# Design review: an antibody Fv against a Pseudomonas acyl carrier protein

The starting design was an antibody Fv that sat on a mostly helical face of a Pseudomonas acyl carrier protein, with VH supplying most of the interface. All structures and effects on binding described here came from computation, and none was measured.

Target: MDRFAIEKKVIRYVCELAGVEQIAKTDELFSSGRLTSLKALSLIQWMESTFSIAVEGRDISPDNLRSVEAVSRFIELKTSR

Starting design: VH: EVQLLESGGDLIQPGGSLRLSCAASGVPISRSLMSWVRQAPGKGLEWVSIISRDIMIEYADSVKGRFTISRDNSKNTLYLQMHSLRAEDTAVYYCARLDLRTFKFVWGKGTTVTVSS VL: DIVMTQSPSFLSASVGDRVTITCRASQGIGKDLAWYQQKPGKAPKLLIQAATNLVSGVPSRFSGSGSGTEFTLTISSLQPEDFATYYCQQYYQVPLTFGQGTKVEIK

The predicted pose of the binder on its target:
Amino acid sequence: MDRFAIEKKVIRYVCELAGVEQIAKTDELFSSGRLTSLKALSLIQWMESTFSIAVEGRDISPDNLRSVEAVSRFIELKTSR
Amino acid sequence: EVQLLESGGDLIQPGGSLRLSCAASGVPISRSLMSWVRQAPGKGLEWVSIISRDIMIEYADSVKGRFTISRDNSKNTLYLQMHSLRAEDTAVYYCARLDLRTFKFVWGKGTTVTVSS
Amino acid sequence: DIVMTQSPSFLSASVGDRVTITCRASQGIGKDLAWYQQKPGKAPKLLIQAATNLVSGVPSRFSGSGSGTEFTLTISSLQPEDFATYYCQQYYQVPLTFGQGTKVEIK
């Protein structure tokens, strides 16, 4: 699945979780208060089921989760292996 | 279908210890958000503790230092280890699972803890 | 901790009445609010999630509204089986706190 298709799915789900109609792919998800730590757990579970990947404890970091862009880059890397 | 069955509730004296168990079926608890919620006689619902994966373990202030939540993934069982029990810990203790996609709680039937001299 | 405050704590109403229960959060929680019904000796039953979304199988006389800090549960025409205690719960952040409950008596 290409990067654009991944980003589209991530935007849709993050908007649902945050209760907003739109979000920029560089917007901060957690430091802005758009998502709480509880919603991080939901996002992780959704990523695992939707893209058939395993998200391990070492993968859970701001570098991978801070924005739609970061999440999408992480998913792309996990699915290209 | 997710089902939760609590056990281990008993009559115990103040200062005593007790371990509650919650056997889960229909879902692995290893990746679930699991919680204990209690209800004293005639009172409201009180959240007690939560565990999810290796990321989140939290306790209500009223039980910190006395209660420990844990799980055994191979048995698909959640535990609440209680020490230094007090009369105010008397309650029905519910095991609950929060579905992280729908945000629905699934509740067990509860197990009763009575702390009395 | 987010404190959830329900009003009223107790309410008596006749069959057919419109009943409104309010829940106030001590900080903004968006729409991360659930409503539960609990009958004596039973586990709580989920009625509404996301402040407004009626759970499948729950009668349409139940509805929810609100966002942010102020929320309401409405029973449009109270039925005898609606005698129960009602709780709001926020799931915005841990700890997942409950309101103190509203006991609804019929008659």

Numbering is sequential along each chain. Binder residues are labelled VH or VL, and unlabelled residues belong to the target.

In CDR-H2, VH S52, VH I55 and VH M56 gathered around L41. In CDR-H3, VH L98 lay against L38, while VH L100 met L41 and hydrogen-bonded to S42 through its backbone. Salt bridges joined VH R31 and VH R53 to E48, and VL D32 to K39. VL Y92 held T36.

## 1. VH L33->F/L98->N/L100->E

With VH L33->F/L98->N/L100->E, predicted binding came out far weaker than for the starting design. The leucines had bordered L38 and L41, and the variant could not be placed reliably. Polar side chains probably suited this hydrophobic patch poorly, though the added phenylalanine may have contributed.

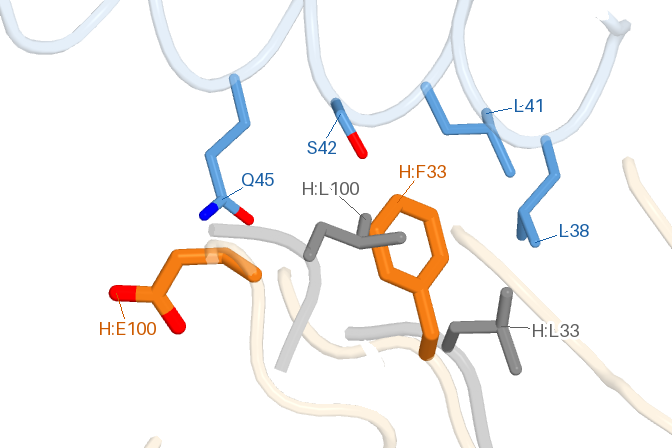
VH L100->E/L33->F laid onto the earlier pose near L38, L41, S42 and Q45, with old side chains gray, new ones orange and target residues blue. Here and below, any dashes link polar atoms that lie close in one sampled model; the discussion ignores those that don't recur across predictions.

## 2. VH L33->A/VL Y91->Q

According to the prediction, the VH L33->A/VL Y91->Q variant bound better than the starting design, and it became the running best. The alanine gave up marginal contact with L38 and L41, while VL Q91 grazed L38 as the tyrosine had. VH M56 newly reached L38, so the smaller side chains may have let neighbours settle.

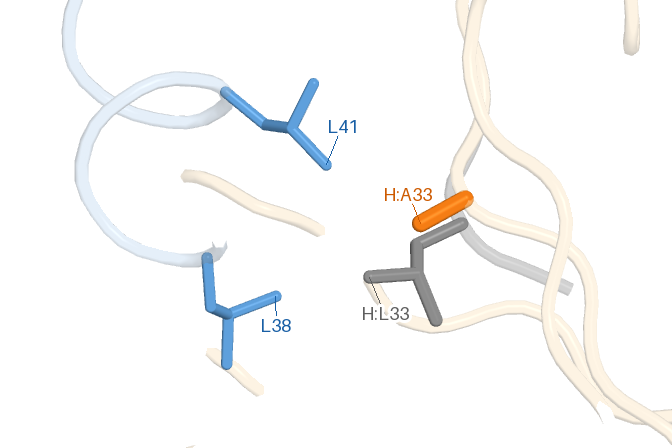
VH L33->A beside L38 and L41.

## 3. VH S52->I/L100->T

Against the target, VH S52->I/L100->T made for a worse predicted binder than the running best. Both positions still touched L41, but the backbone hydrogen bond to S42 gave way to a threonine bond to Q45. VH M56 also left L38 and L41, losses that apparently outweighed new packing elsewhere in CDR-H2.

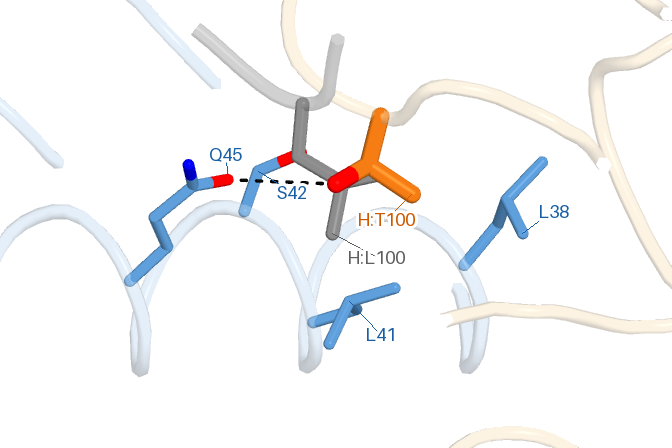
VH L100->T among L38, L41, S42 and Q45.

## 4. VL Y92->F/Q93->T

With VL Y92->F/Q93->T, computed binding came out about equal to the running best, and the changes were not kept. Both CDR-L3 positions still rested on T36. The hydrogen bond there came from the backbone of VL residue 92, which would explain why the tyrosine hydroxyl seemed dispensable.

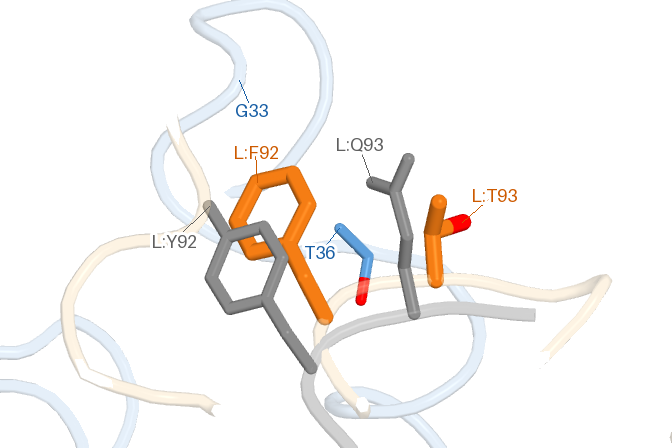
VL Y92->F/Q93->T near G33 and T36.

## 5. VH R53->Y/F103->R

The VH R53->Y/F103->R variant was predicted to bind far worse than the running best. VH Y53 lay against L41, I44 and I60, but lacked the arginine's salt bridge to E48 and hydrogen bond to the V55 backbone. VH R103 put positive charge beside K39, where phenylalanine had covered L38, K39 and S42. Both changes plausibly spoiled the charge match.

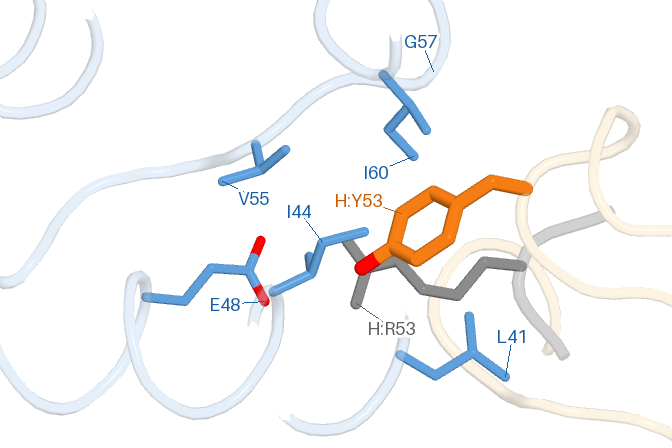
VH R53->Y with L41, I44, E48, V55 and I60.

## 6. VH L98->I/VH L100->Y/VL D32->N

VH L98->I/VH L100->Y/VL D32->N made for a far worse modelled binder than the running best. No dependable pose emerged, leaving the cause uncertain. Asparagine removed the charge that had paired with K39, and the reshaped CDR-H3 side chains may have fitted L38 and L41 less well than the leucines.

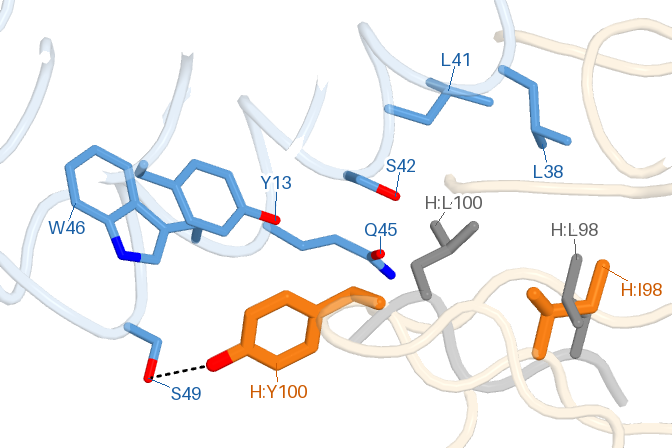
VH L100->Y/L98->I near L38, L41, S42 and Q45.

## 7. VH S52->Y/VH I55->F/VL G30->N

With VH S52->Y/VH I55->F/VL G30->N, predicted binding came out stronger than for the running best, and all were carried forward. VH Y52 stayed on L41 and added a hydrogen bond to Q45. VH F55 kept the isoleucine's contacts with L41 and I60 and extended over I44, E56 and G57. VL N30 brushed A18, where glycine had made no lasting contact. Broader aromatic coverage was the likeliest benefit, although no change was tested alone.

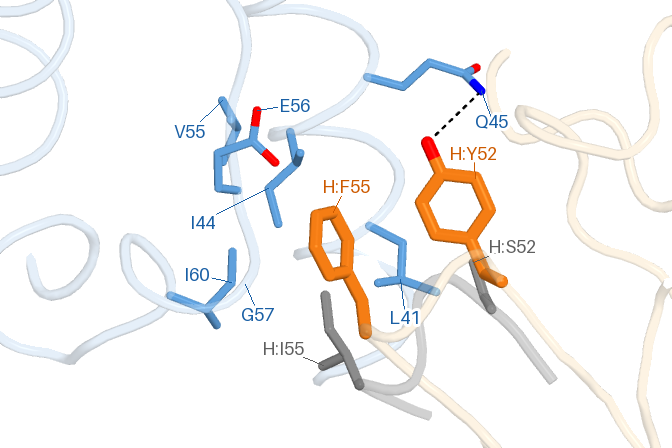
VH I55->F/S52->Y against L41, I44, Q45, E56, G57 and I60.

## 8. VH F55->L/L100->V

According to the prediction, the VH F55->L/L100->V variant bound worse than the running best. VH L55 retained only I44 and I60. VH V100 kept the backbone bond to S42 but no longer packed against it, and VH Y52 lost its bond to Q45. The smaller side chains seemed to leave this surface underfilled.

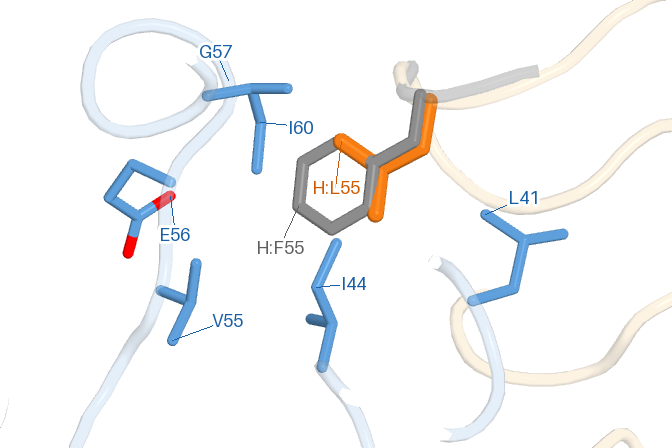
VH F55->L with L41, I44, E56, G57 and I60.

## 9. VH R31->N/VL V94->L

VH R31->N/VL V94->L made for a far worse predicted binder than the running best. In CDR-H1, the arginine's salt bridge to E48 and backbone bond to Q45 dwindled to a glancing contact with Q45. VL L94 reached L38, which valine had not, and VH Y52 switched its hydrogen bond to E48. Neither appeared to make up for the missing charge pair.

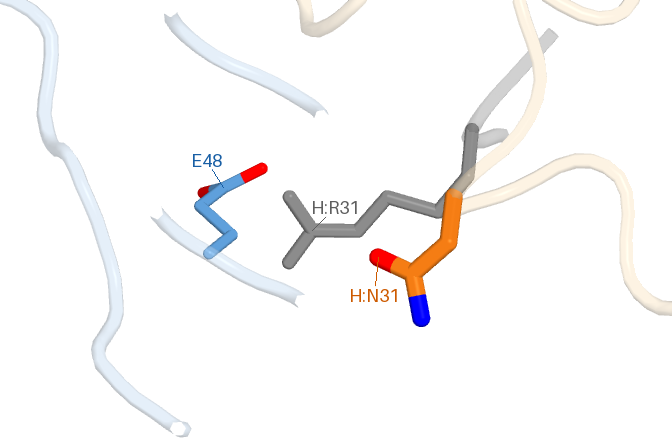
VH R31->N beside E48.

## 10. VH F55->L/F103->W

With VH F55->L/F103->W, modelled binding came out weaker than for the running best. Tryptophan covered L38, K39 and S42 just as phenylalanine had, whereas VH L55 held only I44. As in design 8, VH Y52 lost its bond to Q45, and the shared leucine was the likelier cause of the decline.

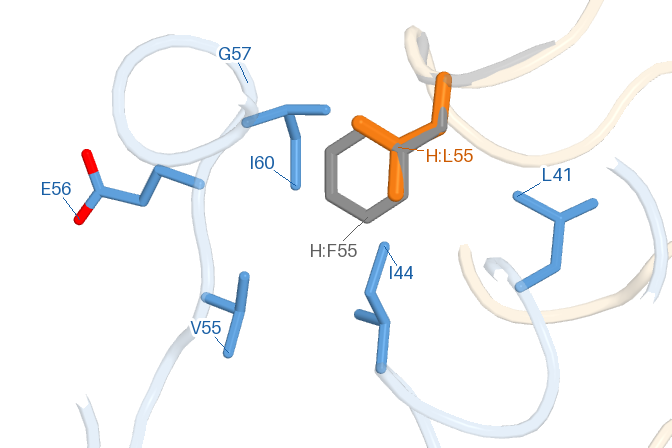
VH F55->L near L41, I44, G57 and I60.

## 11. VH Y52->F/VH F55->Y/VL D32->R

The VH Y52->F/VH F55->Y/VL D32->R variant was predicted to bind far worse than the running best. VH F52 lacked the hydroxyl that had bonded to Q45, and VH Y55 kept its packing except on E56. The charge reversal probably mattered most, since VL R32 could not pair with K39 and merely skimmed L17.

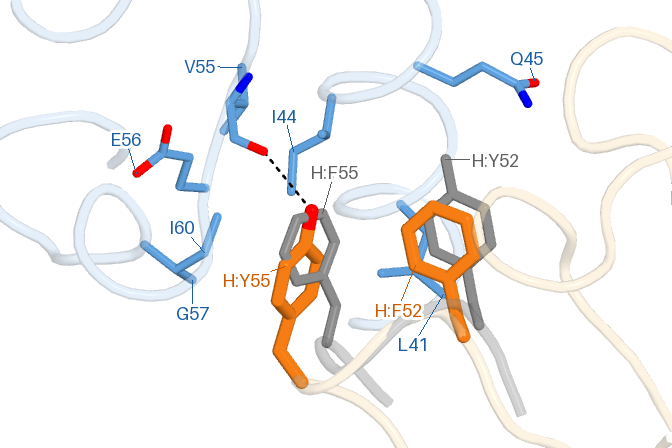
VH F55->Y/Y52->F with L41, I44, Q45, E56 and I60.

## 12. VH R53->D/VL L96->V

Against the target, VH R53->D/VL L96->V made for a far worse computed binder than the running best. Its position on the target was uncertain. VL L96 had only grazed L38, so suspicion fell on the aspartate, which put negative charge where arginine had engaged E48 and the V55 backbone.

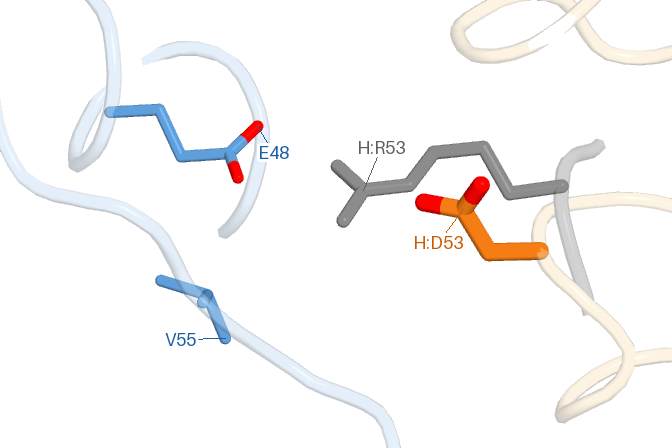
VH R53->D near E48 and V55.

## 13. VH R53->K/L100->A

With VH R53->K/L100->A, predicted binding came out far weaker than for the running best. Lysine preserved the E48 salt bridge but not the bond to V55. Alanine kept Q45 but lost L41 and S42, including the backbone bond. Conserving charge was not enough here, and arginine's hydrogen bonding, leucine's bulk or both probably mattered.

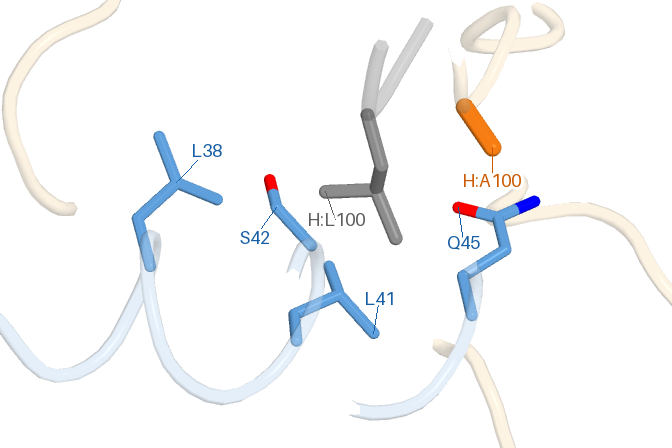
VH L100->A among L38, L41, S42 and Q45.

## 14. VH M56->Q/L100->S

According to the prediction, the VH M56->Q/L100->S variant bound far worse than the running best. Methionine had covered S37 and L41, and leucine L41, S42 and Q45. The new contacts could not be established, but polar replacements plausibly stripped L41 of its hydrophobic partners.

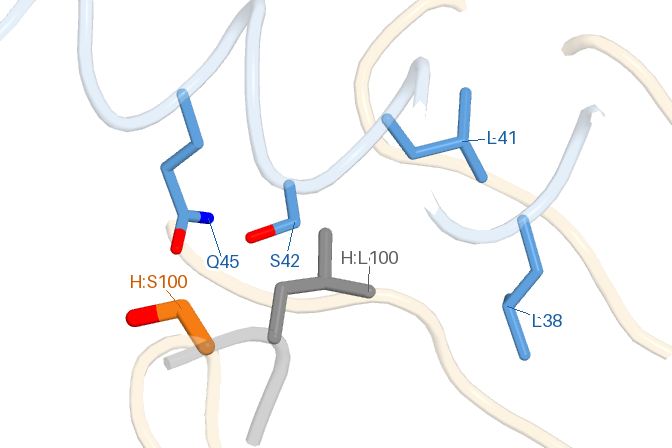
VH L100->S laid onto the earlier pose near L38, L41, S42 and Q45.

## 15. VH Y52->S/VL Q93->L

VH Y52->S/VL Q93->L made for a worse modelled binder than the running best. VL L93 rested on T36 as glutamine had. The serine kept L41 but lost the Q45 bond, while VH R53 released V55 and VH F55 left E56. This suggested that the tyrosine helped seat CDR-H2.

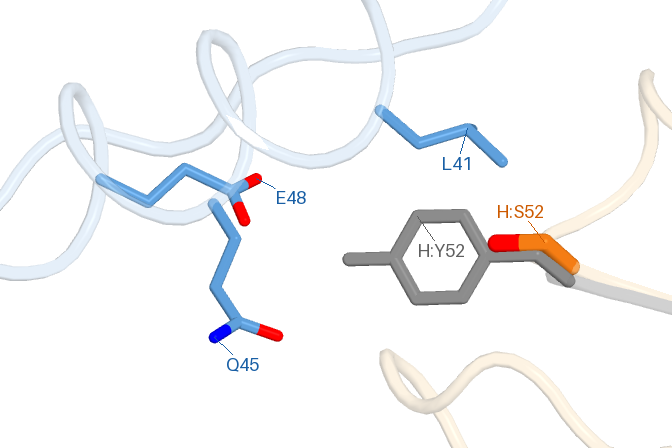
VH Y52->S with L41, Q45 and E48.

## 16. VH D54->E/L98->M

With VH D54->E/L98->M, computed binding came out stronger than for the running best, and both changes were kept. Their predecessors had only brushed the target. VH E54 now lay against G57 and hydrogen-bonded to its backbone, while VH M98 packed against L38. The extra reach apparently outweighed losing the VH Y52 bond to Q45 and VH L100 packing on S42.

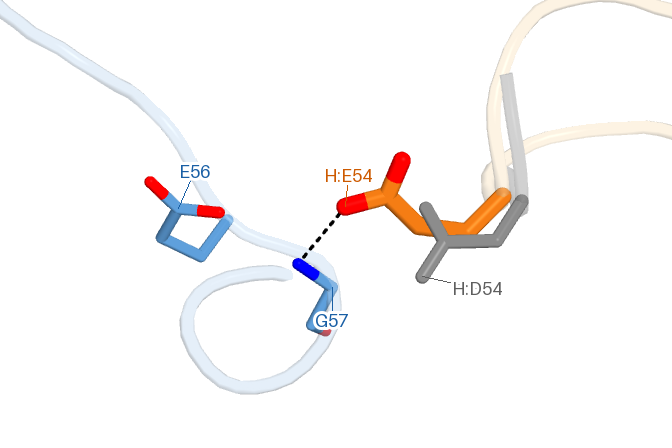
VH D54->E beside E56 and G57.

## 17. VH Y52->S/R53->G/E54->D

The VH Y52->S/R53->G/E54->D variant was predicted to bind far worse than the running best. Serine scarcely reached L41, glycine abandoned E48 and V55, and aspartate lost G57. VH F55 also slipped off I44, V55 and E56, so the shorter side chains seemed to loosen much of CDR-H2.

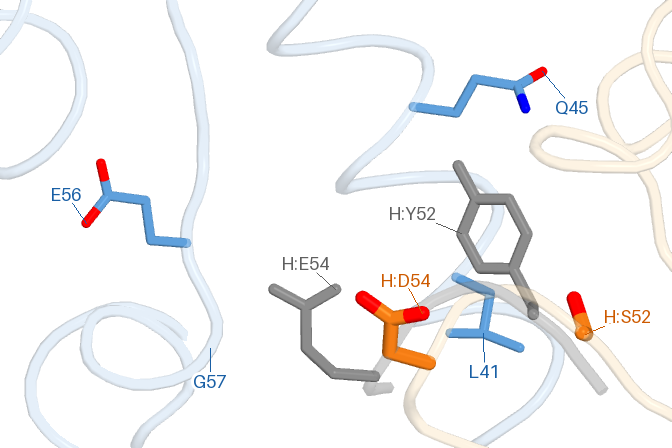
VH E54->D/Y52->S near L41, Q45, E56 and G57.

## The final design and what the target wants

Design 16 was the overall best, with far stronger predicted binding than the start and a confidently modelled interface. It carried VH L33->A/S52->Y/D54->E/I55->F/L98->M and VL G30->N/Y91->Q, accumulated from designs 2, 7 and 16.

Final design: VH: EVQLLESGGDLIQPGGSLRLSCAASGVPISRSAMSWVRQAPGKGLEWVSIIYREFMIEYADSVKGRFTISRDNSKNTLYLQMHSLRAEDTAVYYCARMDLRTFKFVWGKGTTVTVSS VL: DIVMTQSPSFLSASVGDRVTITCRASQGINKDLAWYQQKPGKAPKLLIQAATNLVSGVPSRFSGSGSGTEFTLTISSLQPEDFATYYCQQQYQVPLTFGQGTKVEIK

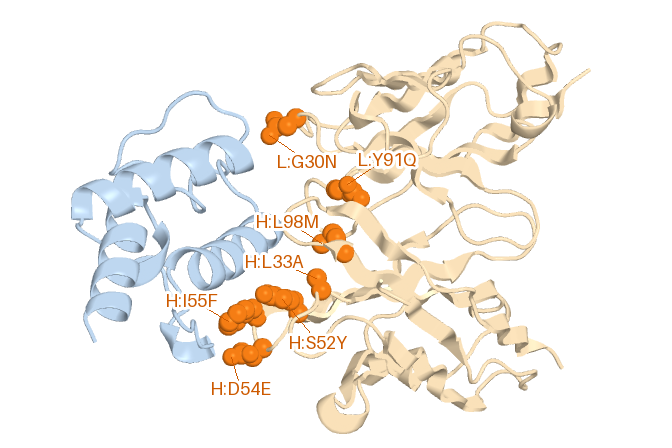
The whole final complex, with the target pale blue, the binder pale orange and side chains that differ from the start as orange spheres.

The predictions favored hydrophobic cover over L38, L41, I44 and I60, supplied by aromatic VH Y52 and VH F55 and by aliphatic VH M56, VH M98 and VH L100. Around that patch they favored matched charges, with VH R31 and VH R53 facing E48 and VL D32 facing K39. Hydrogen bonds involving backbone completed the interface, linking VH R53 to V55, VH E54 to G57, VH L100 to S42, VL N30 to A18 and VL Y92 to T36.

The predictions argued against removing or reversing the paired charges, placing positive charge beside K39, shrinking the CDR-H2 aromatics, or making the aliphatic positions polar. Every design that replaced VH R53 or VH L100 fared worse. Because changes always came in groups, each single-position preference remained an inference.